# A nanobody interface with a DUF721 protein

The target is a DUF721 domain-containing protein from Bacteroidota, possibly a single domain of it: MTNKYISPTSRQPGTTTVKEAFDKLLQVYKLRGRFNETYLEAFWGRMMGQTIASRTTRLYVRDSVLYIELSSAPLRNELVNAKQKVIQLVNKEIGSEVITDVIFI

The starting binder is a nanobody (VHH) of 119 residues: QLQLVESGGGLVQPGGSLRLSCEASGFTFELSAMYWYRQAPGKQRELVAFISAILISDYADSVKGRFTISRDNAKNTVYLQMNSLRPEDTAIYYCVTDDWPGGDGIRYWGKGTPVTVSS

Backbone model:
């Protein structure tokens, strides 16, 4: 006996569809499987160069937000002004729009 | 296959100028920081300048104010404009990038372009 799948569309008009929620979860899963701390550090170093990477103390992703800890306040201020470009380039490297924001700490 | 091809070196008088070019292929140039290194006779290779993918750049103290690094992502090319050249700038100049996948990038070097600053 095949149980009828309850359609989520009857409960959620005008918000997130089941497909959109599933795709987001799949992207987060792929990110965890392909996007560990070593991968993030290497990508950041390749994109930004040794000088910026050496002043980066931590990188991690949480809830589609990329957090970048920096040991230099002047560098942090400069990077905040380039936030949108960083998001664009990171998502281009990943191959999909997984990162929605970047926070420099 | 990753390739870095430098050009624009030559013989120039002190106080003169040269523009070096490096054409890159085989990687996503616009997502990669690019570096210029040089090696003078009998010396170790030293960093001259770098430019990030977001156009933040920096220079060795010995060349600040005289050299300018830039990039043209449409041409996959990085440049080094060298002004007010001095005999101590005599070296082979190398274009450099870090390749990745998988974490720790392998550093790739071009063949080099010689620059001689002499009367």
């Amino acid at each position: 006996m095949t149980n009828k799948y309850i359609s989520p569309t009857s409960r959620q008009p005008g918000t997130t569809t089941v497909k959109e929620a599933f795709d987001k979860l799949l992207q987060v899963y792929k990110l965890r499987g392909r996007f560990n701390e070593t991968y993030l550090e290497a990508f950041w170093g390749r994109m930004m160069g040794q000088t910026i990477a050496s002043r980066t103390t931590r990188l991690y992703v949480r809830d589609s937000v990329l957090y970048i800890e920096l040991s230099s306040a002047p560098l942090r201020n400069e990077l905040v002004n380039a936030k949108q470009k960083v998001i664009q380039l990171v998502n281009k490297e990943i191959g999909s729009e997984v990162i929605t924001d970047v926070i420099f700490i | 296959q990753l390739q870095l091809v430098e050009s624009g070196g030559g013989l120039v008088q002190p106080g003169g100028s040269l523009r070096l070019s490096c054409e890159a292929s085989g990687f996503t140039f616009e997502l990669s920081a690019m570096y210029w290194y040089r090696q003078a006779p009998g010396k170790q290779r030293e960093l001259v300048a770098f430019i990030s993918a977001i156009l933040i750049s920096d220079y060795a103290d010995s060349v600040k104010g005289r050299f300018t690094i830039s990039r043209d992502n449409a041409k996959n090319t990085v440049y080094l404009q060298m002004n007010s050249l001095r005999p101590e700038d005599t070296a082979i100049y190398y274009c450099v990038t870090d390749d990745w996948p998988g974490g720790d990038g392998i550093r790739y070097w071009g063949k080099g372009t010689p620059v001689t600053v002499s009367s």

## The site

The site is almost entirely helical and draws on two stretches of the target, Y39 to I52 and E78 to E93. The nanobody's CDR1 loop reaches target R46, Q50, L89, K92 and E93. CDR2 lies on a largely nonpolar patch that includes target M47, M48, I52, L79 and V86, and CDR3 covers target Y39, A42 and F43. Numbering is sequential along each chain and follows no antibody scheme.

Nothing here is measured in a laboratory: the structures are computed, and each effect is judged from the predicted interface. Every variant is built on and compared with the template, meaning the best design so far. All mutations are in the binder.

## CDR2 and CDR3 around target R46 and M47

The first variant carries A53D in CDR2. Binder A53 rests against target M47, and the two share a backbone hydrogen bond. The mutation is predicted to diminish binding greatly, and the model can no longer place the nanobody reliably. A likely reason is that aspartate brings extra bulk and a charge into a close, nonpolar contact, where shedding its water is costly. A53 stays.

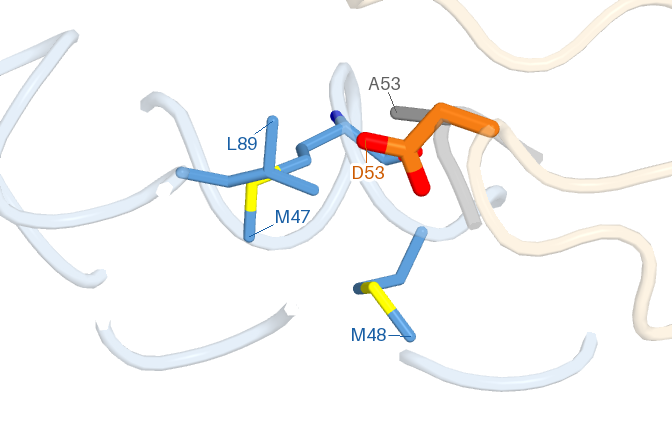
A53D beside target M47, M48 and L89, with the old side chain in gray, the new one in orange and target residues in blue. The close-ups each come from a single predicted structure, whose polar contacts are dashed; the description keeps to bonds found in a majority of the models.

I54V shortens the neighboring side chain, which touches target M48, K85 and V86. Predicted affinity increases, and this variant becomes the template. Valine keeps those partners and adds target A82, while binder L31 loses touch with target K92. Valine is still branched and nonpolar, and its smaller size may let the loop settle more comfortably against the helix.

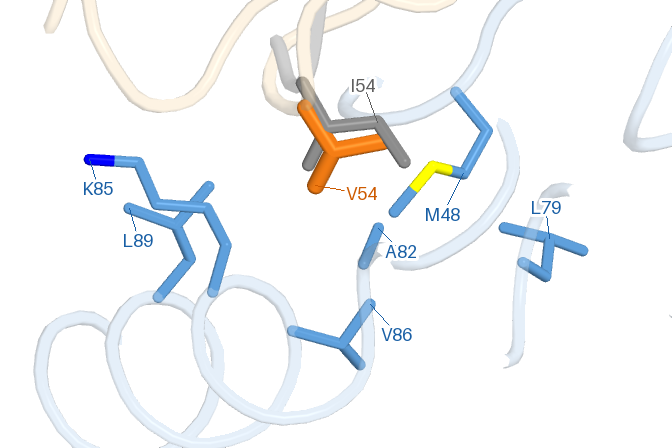
I54V among target M48, L79, A82, K85, V86 and L89.

P101E+G105L alters CDR3, where binder P101 only grazes target A42 and binder G105 has no lasting contact. The pair is predicted to boost binding, and both mutations enter the template. L105 now lies against target R46, whereas E101 finds no regular partner. Binder D99 also gains a salt bridge to R46, and binder L31 returns to target K92. Leucine may cradle the arginine's side chain while aspartate pairs with its charge, but neither mutation is tested alone, so the gain belongs to the pair.

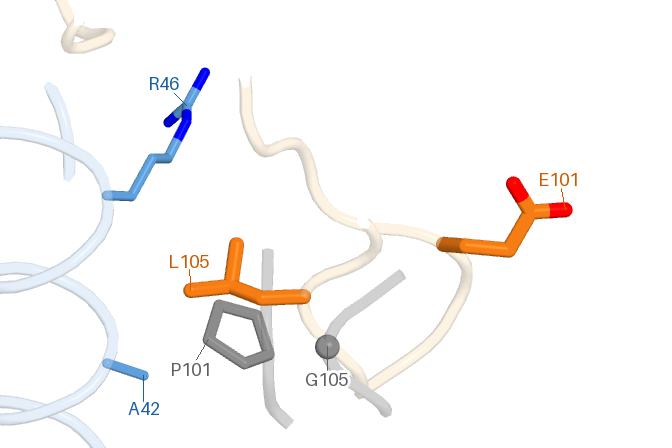
P101E+G105L with target A42 and R46.

A53E puts glutamate in place of the alanine that touches target M47 and bonds to its backbone. The variant underperforms badly in silico and yields no dependable binding geometry, so it is dropped. Although longer and more flexible than aspartate, glutamate fails similarly. The position seems to reject acidic side chains, though these variants cannot separate charge from size.

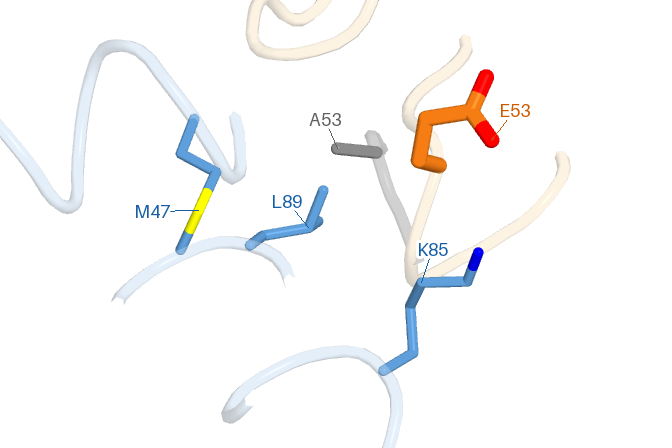
A53E near target M47, K85 and L89.

## CDR1, from target K92 to Q50

Binder E30 leans on target K92 and forms a salt bridge with it. E30D, which shortens the side chain by one methylene group, is predicted to be tolerated, with no clear gain. Aspartate keeps the salt bridge and gives up the packing, which suggests that the packing contributes little. The template retains E30.

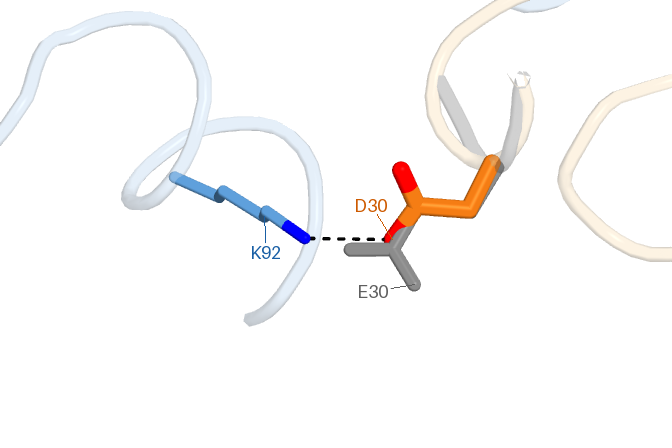
E30D opposite target K92.

A33L enlarges a binder residue whose backbone is hydrogen-bonded to the backbone of target R46. Predicted affinity decreases sharply, and the mutation is not kept. No trustworthy complex emerges, so there are no new contacts to interpret. A backbone hydrogen bond requires the chains to approach closely, and leucine probably holds them apart.

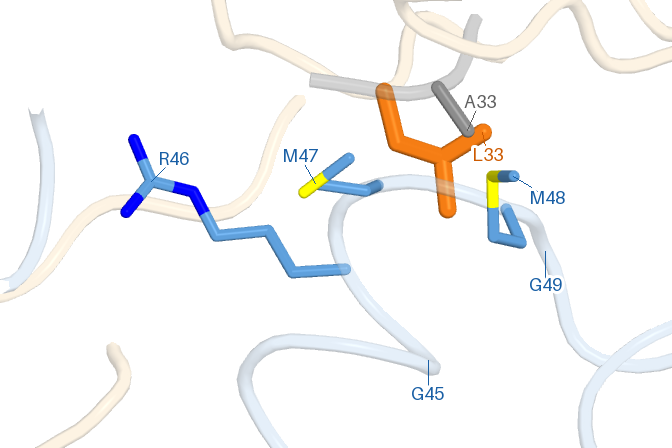
A33L alongside target G45, R46, M47, M48 and G49.

L31R introduces a positive charge where leucine contacts target L89, K92 and E93. Predicted binding is essentially unchanged, and the template stands. Arginine still lies along L89 and K92 and forms a salt bridge with E93, but it also comes near the positive charge of target R46. Packing is lost between binder E30 and target K92, and between binder W100 and target F43. The gains and costs plausibly cancel.

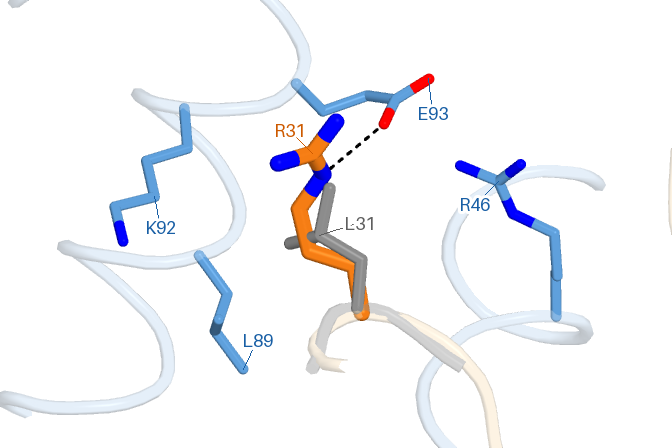
L31R with target R46, L89, K92 and E93.

T28R+S32G changes two lightly engaged residues: in the template, T28 brushes target R46, and S32 brushes target R46 and M47. The variant performs on a par with the template in silico and is not carried forward. R28 reaches target K92, which binder E30 no longer packs against, and G32 remains marginal. New hydrogen bonds join the backbone of binder L31 to target R46, and binder Y37 to target Q50. These additions bring no net benefit, and the contacts alone do not explain why.

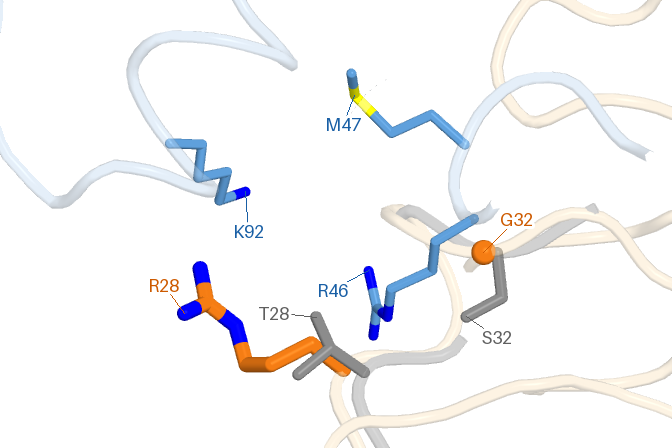
T28R+S32G near target R46, M47 and K92.

Y35W exchanges one aromatic residue for another. The tyrosine sits against target G49 and hydrogen-bonds to the backbone of target Q50. The mutation is predicted to be damaging, so Y35 remains. Tryptophan preserves the G49 contact without the hydrogen bond. Binder F50 also shifts from target T51 to M48, and binder W100 leaves target F43. The missing hydroxyl is a likely cause, perhaps compounded by the larger ring nudging the interface.

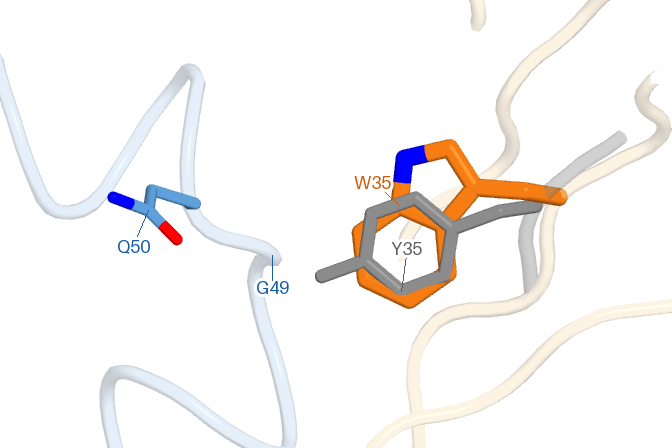
Y35W beside target G49 and Q50.

A33M places a flexible, unbranched side chain at the binder's backbone link to target R46. It is predicted to diminish binding severely, leaving the nanobody without a well-defined placement, and alanine is retained. Since methionine and leucine both fare so poorly, the limit here is probably volume rather than shape.

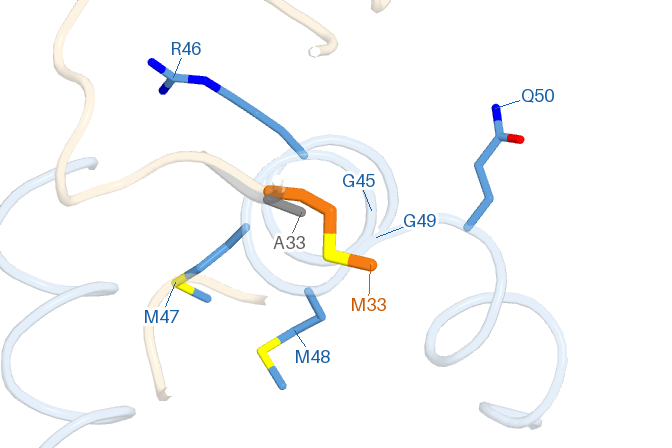
A33M laid onto the template's pose, with target G45 through Q50.

L31Y sets an aromatic ring where leucine meets target L89, K92 and E93. This variant underperforms in silico and is set aside. Tyrosine touches the same residues, while packing disappears between binder E30 and target K92, and between binder W100 and target F43. L31R shares those losses without a net penalty, so they are not a sufficient explanation. A rigid ring may simply fit less easily than leucine or a flexible arginine.

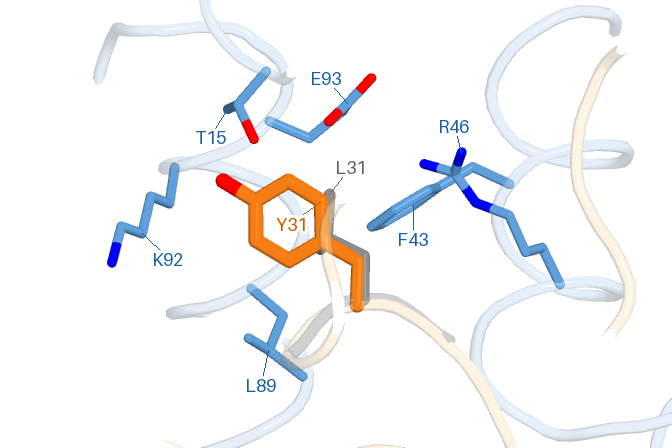
L31Y, with the old binder laid onto the new pose, near target F43, R46, L89, K92 and E93.

## The nonpolar patches at target M48 and F43

S52F replaces a small CDR2 residue that is tucked against target M48. Predicted affinity decreases steeply, and S52 stays. The model finds no convincing arrangement for the complex. Phenylalanine ordinarily pairs well with methionine, so the likely problem is space, especially as the adjacent binder A53 must come close enough to bond with the target's backbone.

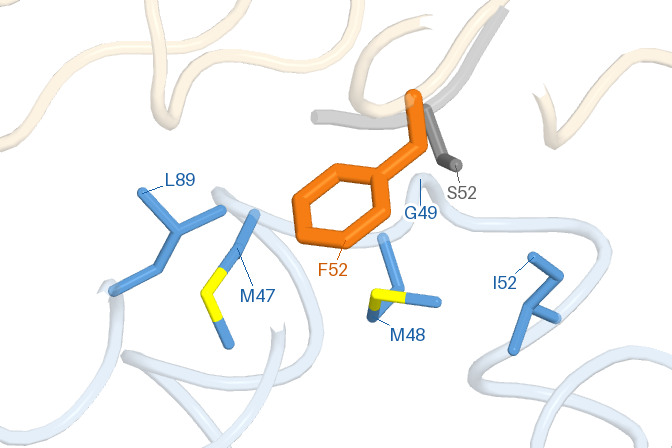
S52F laid onto the template's pose, with target M47, M48, G49, I52 and L89.

S52I+W100S changes both the serine against target M48 and the CDR3 tryptophan that covers target A42, F43 and R46. The combination is predicted to be highly damaging, gives no reliable docked structure and is discarded. Isoleucine may crowd position 52, as phenylalanine appears to, and serine at 100 may leave a nonpolar surface uncovered. Either mutation, or both, could be responsible.

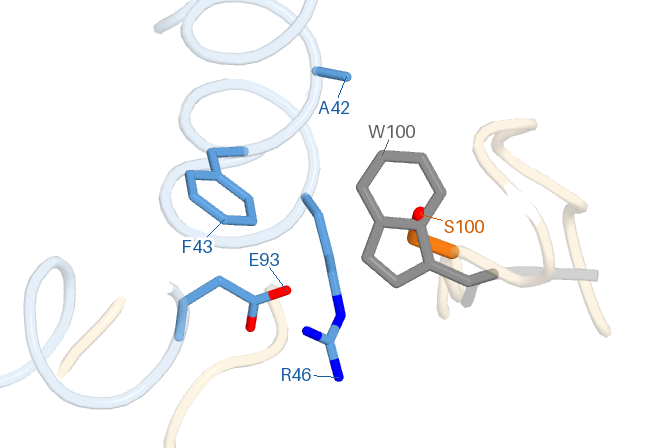
W100S, from the variant laid onto the template's pose, with target A42, F43, R46 and E93.

W100L changes only the tryptophan over target A42, F43 and R46. The mutation is predicted to be advantageous and joins the template. Leucine contacts target Y39, A42 and F43 and no longer lies against R46. Elsewhere, binder L31 gains target F43, and binder L105 gains target G45. A more compact nonpolar side chain seems to cover this helix face while letting its neighbors move in.

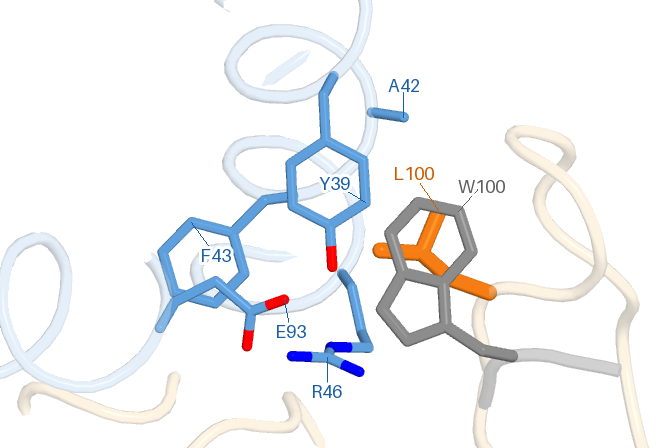
W100L with target Y39, A42, F43, R46 and E93.

L100Y+L105I replaces two CDR3 leucines, the first on target Y39, A42 and F43 and the second on target G45 and R46. Together they are predicted to diminish binding, so both leucines stay. Each new side chain settles only on target A42. Binder L31 loses target F43, and the salt bridge from binder D99 to target R46 breaks. The loop appears sensitive to side-chain shape, although the effect cannot be assigned to either mutation.

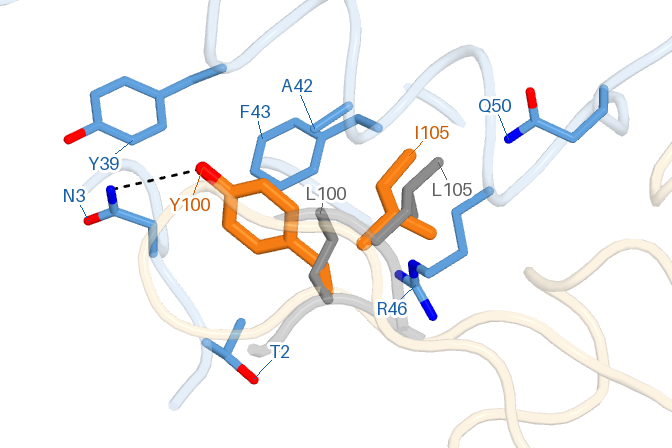
L100Y+L105I near target Y39, A42, F43, R46 and Q50.

V54S puts a small polar residue where the template's valine touches target M48, A82 and K85. Predicted affinity decreases, and valine is kept. Serine retains only M48, and although binder A53 picks up target L89, binder L31 loses target F43. Read alongside I54V, this suggests a preferred size and character: isoleucine is somewhat bulky, while serine offers too little nonpolar surface.

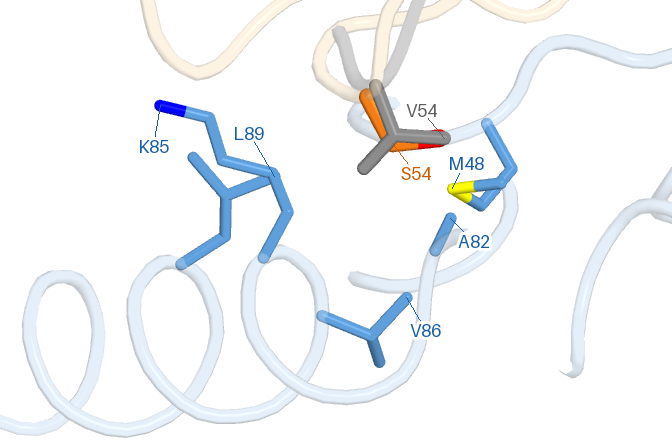
V54S among target M48, A82, K85, V86 and L89.

## The whole interface

The best design overall carries I54V+W100L+P101E+G105L. It far outperforms the starting nanobody in silico, and its interface is predicted with confidence.

Its sequence is: QLQLVESGGGLVQPGGSLRLSCEASGFTFELSAMYWYRQAPGKQRELVAFISAVLISDYADSVKGRFTISRDNAKNTVYLQMNSLRPEDTAIYYCVTDDLEGGDLIRYWGKGTPVTVSS

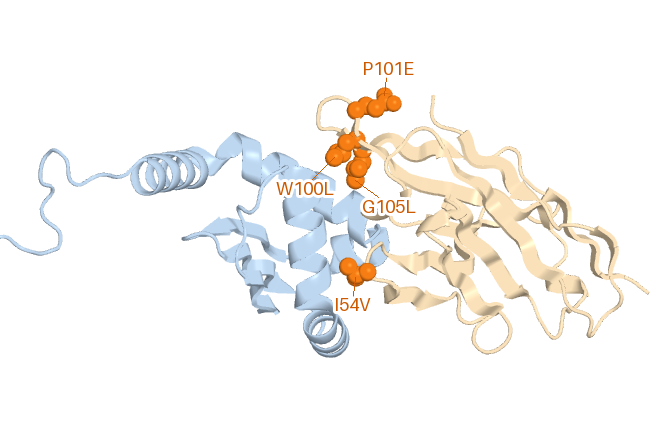
The final complex, with the target in pale blue, the binder in pale orange and the side chains that differ from the start as orange spheres.

Against this target, the predictions favor a close backbone approach surrounded by moderately sized nonpolar side chains. Binder A33 and A53 bond to the backbone of target R46 and M47, respectively, and these positions, along with binder S52, do best with their small residues. Around them, the favored set is valine at 54 against target M48, A82 and K85, leucine at 100 against target Y39, A42 and F43, and tyrosine at 35 for its hydrogen bond to target Q50. Binder L105, introduced together with E101, joins binder D99 in engaging target R46. Binder F50 and I56 extend the packing around target I52, though neither is varied.

The edge near target K92 is more permissive in the model, accepting either acidic residue at binder position 30 and leucine or arginine at 31. The predictions weigh most heavily against bulk at binder positions 33 and 52 and acidic residues at 53. They also disfavor tyrosine at 31, tryptophan at 35, serine at 54, and the pairs S52I+W100S and L100Y+L105I.